Varying a minibinder against a DUF3783 domain protein

The binder covered a stretch of β-strand and the neighboring loops and helices on a DUF3783 domain-containing protein from Eubacteriales. This surface offered backbone hydrogen bonds, nonpolar patches and charged side chains.

Target sequence: MKEILLYNFVENERYRQIRRYLNKSHIELHIVRAPEFSKPLGALFQLPGFPDQSVFLPGENFREEMIVMKDFSPQELDDFLAFFHKNSLAPVELKAVLTPVTIHWNSVQLYKELKKEQKAMNRKK

Starting binder, 67 residues: MSAQEEAEELIRRIESTDDSGEKFNLAMALYRVVYEGPDRVSDEVKARAKEVIREVGREMGITLAFQ

Structure prediction before any mutation:
């Protein structure tokens, strides 16, 4: 089943268009709130082996939009990314696919890695 | 075929194809060989695989994180 985590989206018309796309495409949505940033991604996706151990750590936060995609095929990834272009929507800058490594990370660890990749890509262009 | 040989073959296939969907599927297979296989690969092949996987993600505009 396709699933997606959404972080720090403003509830505007762009967000409503994104929500409609996700619903029509049968993609399960989880809006991740700051108190959940310390949970492993595997727990946020409710994967086996990630028990419901609530760890509330008032700590490091981030405000940028981020998405994490699970169980998208290559075509489904392309279609979703094309949706933004086709509708003249600002793209989400921080985009990741869930991997065997990142299921053990929390959202802050992932955010920092995505920022490193973003900076590396900007230097090459 | 050993995990080392399989990883090297997947790298060659990724580098020789121009189809993004095939590259993504091969990169995910390479991820599994390096991380989930019963055999381990050399540190050199592991480092090479990480760079290849990252580049596939960059070409698609997504991140396939690996640390």
């Amino acid at each position: 089943m396709k699933e997606i985590l959404l972080y720090n989206f403003v509830e505007n018309e762009r967000y409503r268009q994104i929500r409609r796309y996700l619903n029509k495409s049968h993609i399960e949505l989880h809006i991740v709130r700051a108190p959940e940033f310390s949970k492993p991604l595997g727990a946020l996706f409710q994967l086996p082996g990630f028990p419901d151990q609530s760890v509330f750590l008032p700590g490091e936060n981030f405000r940028e939009e981020m998405i994490v995609m699970k169980d998208f095929s290559p075509q489904e990834l392309d279609d979703f990314l094309a949706f933004f272009h086709k509708n003249s929507l600002a793209p989400v800058e921080l985009k990741a696919v869930l991997t065997p490594v990142t299921i053990h990370w929390n959202s802050v660890q992932l955010y920092k890695e995505l920022k490193k990749e973003q900076k590396a890509m900007n230097r090459k262009k | 075929m050993s995990a080392q040989e399989e990883a090297e073959e997947l790298i060659r296939r990724i580098e020789s194809t121009d189809d993004s969907g095939e590259k993504f599927n091969l990169a995910m297979a390479l991820y599994r060989v390096v991380y989930e296989g019963p055999d381990r690969v050399s540190d050199e092949v592991k480092a090479r695989a990480k760079e290849v996987i990252r580049e596939v993600g960059r070409e698609m505009g997504i991140t396939l994180a690996f640390q």

All structures and outcomes here were predicted by computer, not measured. Each variant was made from the best design so far, the incumbent, and compared with it.

The first mutation, Y31H, replaced a tyrosine in binder helix 2 that hydrogen-bonded to target T99 and lay against T99, P100 and V101. Predicted affinity increased greatly, and the variant became the incumbent. Histidine kept only the packing against T99, while binder F66 gained contacts with target T102 and L110. The smaller ring may have let the binder settle differently.

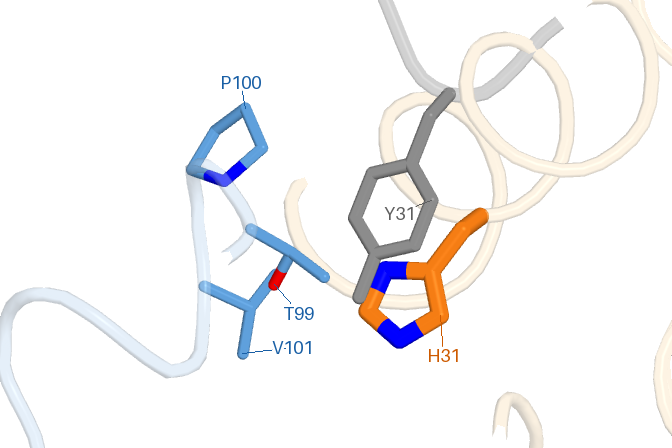
Y31H beside target T99, P100 and V101, with the old side chain gray, the new one orange and target residues blue. The close-ups each come from a single predicted structure, whose polar contacts are dashed; some don't hold up in repeat predictions, and the text doesn't count them.

A65P changed an alanine in the binder's C-terminal loop that grazed target E117. The modelled grip loosened sharply, and the mutation was dropped. Proline met target A96, T102, W105 and L110 and made a backbone hydrogen bond to T99, but the binder shifted and its F66 lost target T102 and W105. That rearrangement perhaps outweighed the gains.

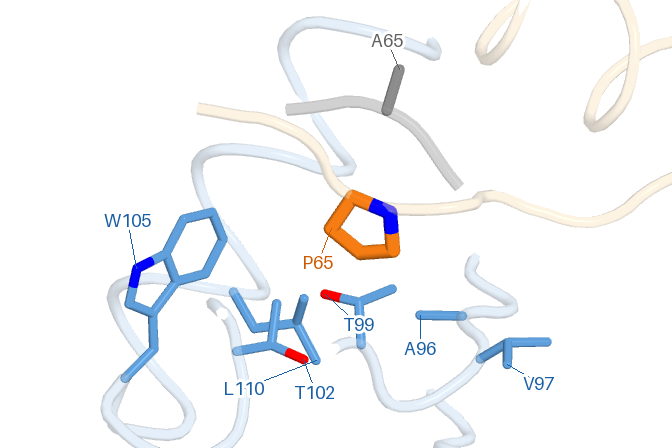
A65P near target A96, T99, T102 and W105, with the old binder laid onto the new pose.

G37S/I62V/L64I altered three loop residues. G37 had no lasting contact, I62 brushed target M69, L77, L81, K95 and V97, and L64 brushed V97. The predicted hold was firmer, and all three mutations were kept. V62 and I64 both packed against target V97, while S37 stayed free. β-branched side chains favor extended backbones and may have suited this strand, though no mutation was tested alone.

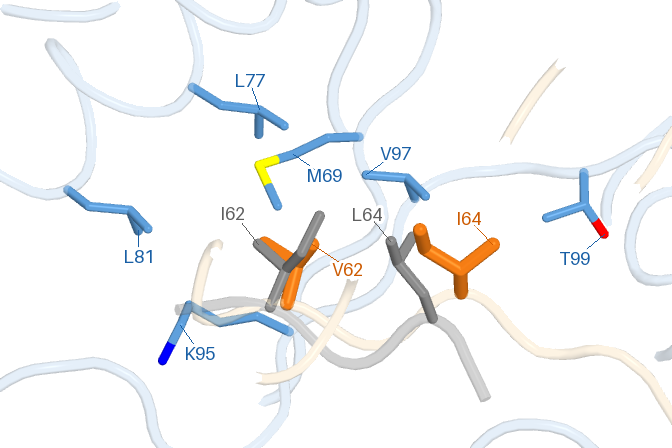
I62V/L64I near target L77, L81, K95 and V97.

In R58W/G61I/F66V, the helix 3 arginine had paired with target E117 and touched M121, G61 had skimmed target L81 and K95, and F66 by now had no steady partner. Computed affinity fell steeply, and the incumbent stood. The variant could not be placed reliably. A lost salt bridge or crowding at the former glycine could have contributed.

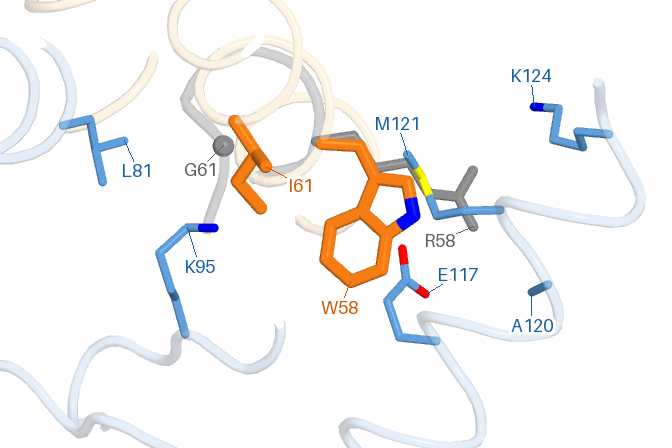
R58W/G61I laid onto the earlier pose, near target L81, K95, E117 and M121.

Y35R/V62Q removed a helix 2 tyrosine that covered target P100 and V101 and hydrogen-bonded to H104 and the P100 backbone, along with a valine resting on target V97. The predicted grip weakened greatly, and the variant was set aside. No dependable binding position emerged, plausibly because both nonpolar patches now faced strongly polar side chains.

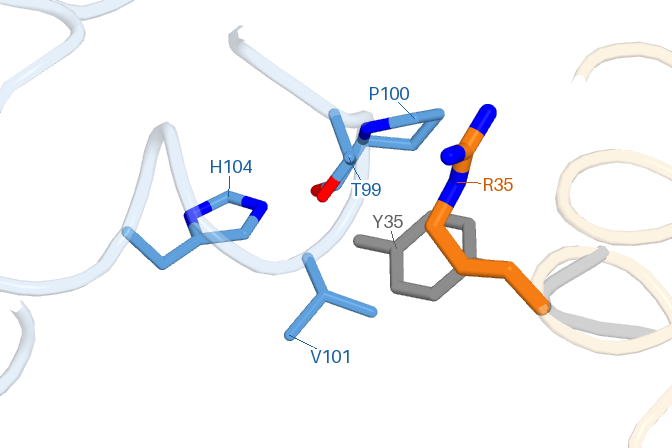
Y35R laid onto the earlier pose, near target P100, V101 and H104.

F24K replaced a helix 2 ring nestled against target P74, L77 and V97. The modelled hold was far looser than the incumbent's, with no well-defined complex. This single mutation suggested that the hydrophobic patch could not accept a flexible, charged side chain in place of the ring.

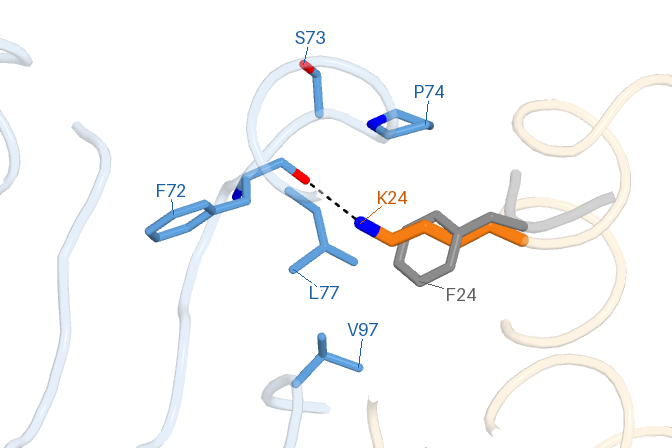
F24K near target F72, P74, L77 and V97.

R54E/R58E/G61L reversed two helix 3 charges that paired with target E117 and enlarged the glycine beside target L81 and K95. Predicted affinity decreased greatly, and the incumbent remained. The binder's placement became uncertain. Repulsion from E117 was a likely factor, but could not be separated from the added bulk at position 61.

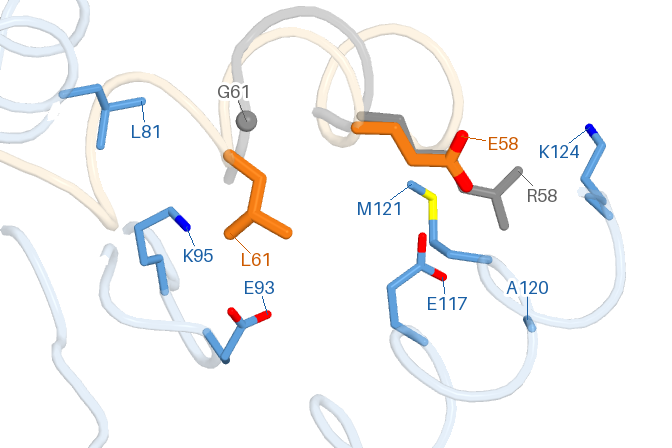
R58E/G61L laid onto the earlier pose, near target L81, K95, E117 and K124.

F24D/E55V/I64Y changed the ring on target P74, L77 and V97, a helix 3 glutamate paired with target K124, and the isoleucine on V97. The computed grip slackened severely, and nothing was kept. No reliable complex formed. Charge at position 24 may again have been costly, although the other mutations could have shared the blame.

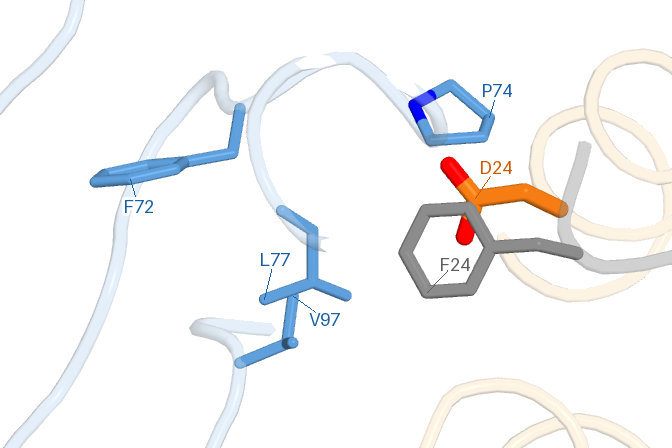
F24D near target F72, P74, L77 and V97.

H31N/A65P replaced the histidine, then lying against target T99, P100 and V101, and the alanine, then touching target W105. The predicted hold was much firmer, making this the incumbent. N31 touched target T99, as binder M28 now did. P65 packed against target A96, V97, T102 and W105, with a backbone hydrogen bond to T99. Given its earlier result, proline's value apparently depended on N31, the intervening loop mutations, or both.

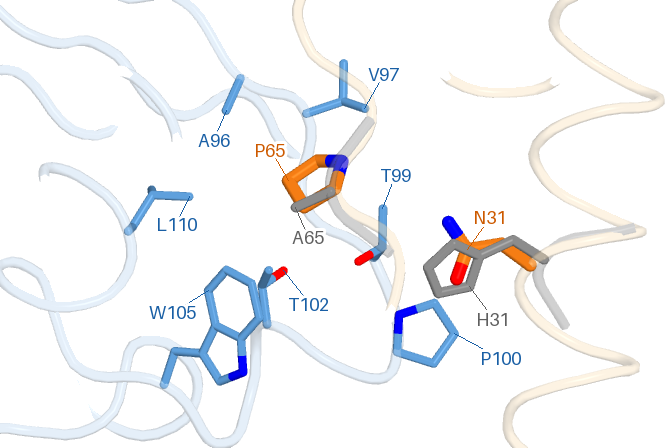
H31N/A65P near target A96, V97, T99, T102 and W105.

R32F exchanged a helix 2 arginine that scarcely reached target P100. Predicted affinity was essentially maintained, so R32 stayed. The new ring did pack against P100, but the contact was perhaps too peripheral to matter.

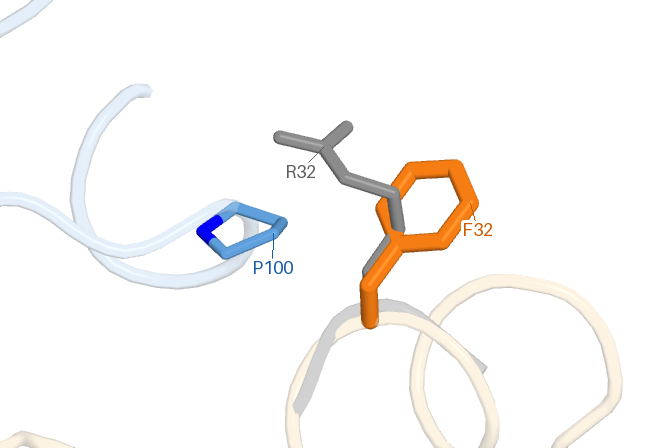
R32F beside target P100.

N25L replaced a helix 2 asparagine resting on target P74. The modelled grip neither tightened nor loosened appreciably, and the incumbent was retained. Leucine touched the same proline, so extra hydrophobicity seemed to offer little there.

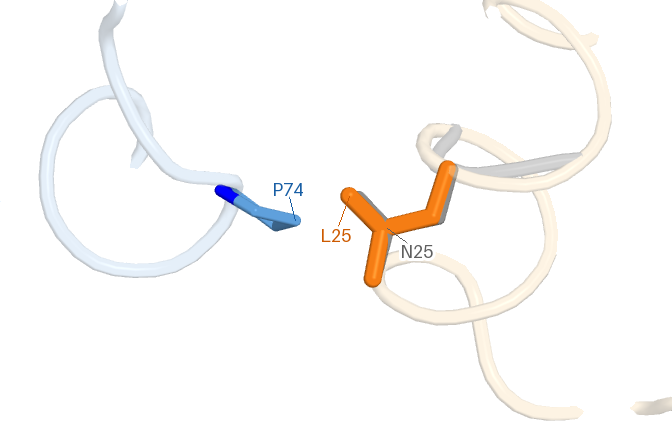
N25L beside target P74.

N25D put a negative charge at that same contact with target P74. The computed hold was about as firm as the incumbent's, and N25 remained. Aspartate also kept the contact, suggesting a site exposed enough to tolerate varied chemistry.

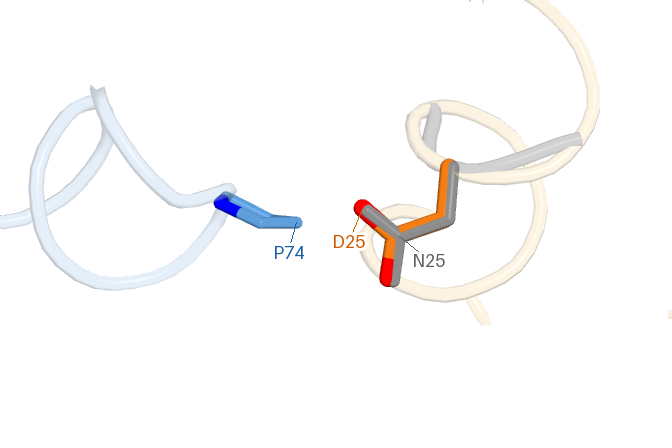
N25D beside target P74.

P65A removed the ring lying among target A96, V97, T102 and W105. Predicted affinity decreased, and proline was retained. Alanine preserved the backbone hydrogen bond to target T99 but packed only against W105. This reversion isolated a benefit from proline, probably its broader packing or its stiffening of the loop.

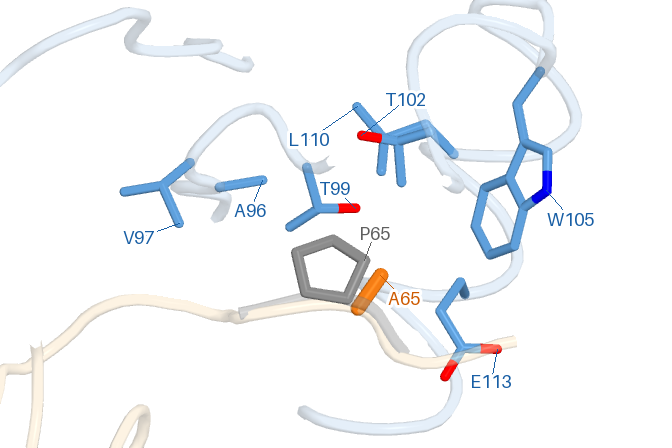
P65A near target A96, V97, T99, T102 and W105.

M28I replaced the helix 2 methionine that lay against target T99. The modelled grip loosened greatly, and the mutation was discarded. Isoleucine only grazed target V97, and binder P65 lost both its V97 contact and its hydrogen bond to T99. Methionine's long, unbranched chain probably reached where isoleucine could not, helping to seat the loop.

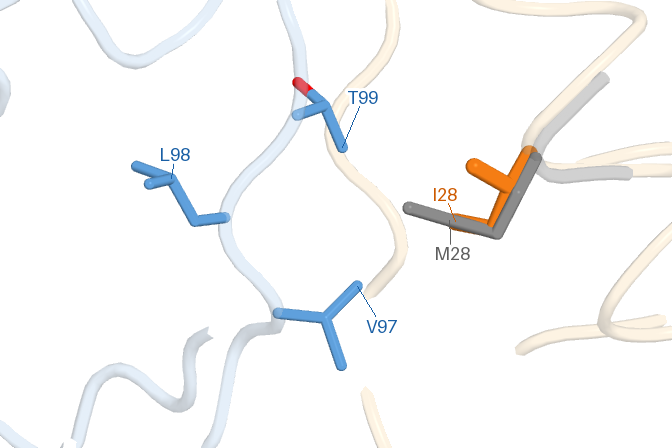
M28I near target V97, L98 and T99.

F24L/M28T shortened both the residue on target P74, L77 and V97 and the one on T99. The predicted hold was far looser, and the incumbent stood. L24 made only glancing contact with target P74 and L77, T28 made no lasting contact, and binder N25, N31 and Y35 each lost packing. The smaller pair seemingly left helix 2 poorly anchored.

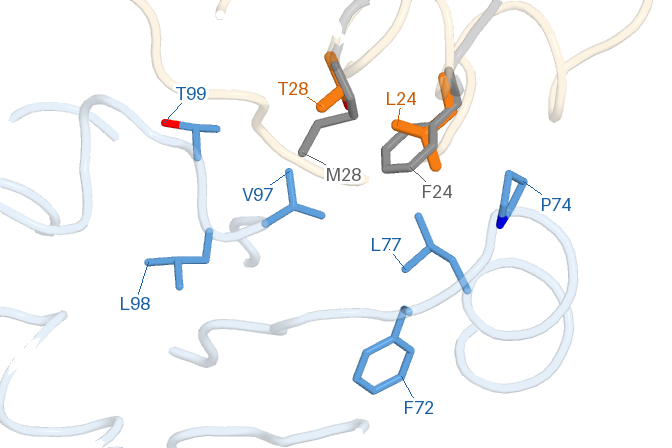
F24L/M28T near target P74, L77, V97 and T99.

F24R/M28Y/M60I changed those same two contact residues and a helix 3 methionine that shared target P74 and L77 with F24. Computed affinity dropped sharply, and the variant was rejected. It had no trustworthy placement, consistent with the other charged replacements of F24, though the three effects could not be separated.

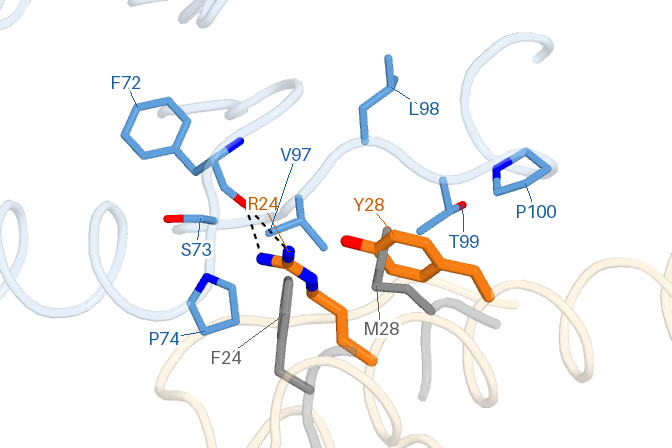
F24R/M28Y near target P74, V97 and T99.

The best design was therefore the incumbent established by H31N/A65P. It differed from the start by Y31N/G37S/I62V/L64I/A65P and was predicted to bind far better, in a confidently modelled complex.

Final binder: MSAQEEAEELIRRIESTDDSGEKFNLAMALNRVVYESPDRVSDEVKARAKEVIREVGREMGVTIPFQ

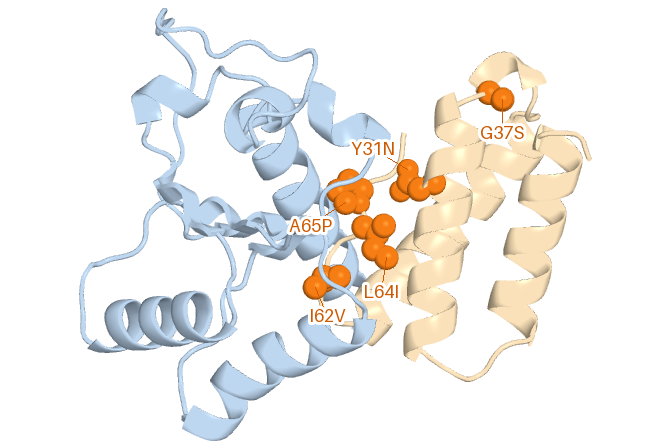
The final complex, with the target pale blue, the binder pale orange and side chains that differ from the start as orange spheres.

For this target, the predictions favored an extended binder loop along the strand. Binder T63 paired its backbone with target K95 and V97, nonpolar I64 covered V97, and P65 fitted against target A96, T102 and W105, although proline helped only in the later background. On helix 2, they favored aromatic F24 against target P74, L77 and V97, long and flexible M28 against T99, and a side chain smaller than tyrosine at position 31. The best design also kept Y35 on target P100, V101 and H104, R54 paired with target E117, R58 on target M121, and M60 on target P74 and L77, but these were varied only in combinations.

Binder positions 25 and 32 tolerated the replacements tried. The predictions argued against charge at position 24 and β-branching at 28 and, less certainly, against bulk at 61, a polar residue at 62, and acidic side chains facing target E117.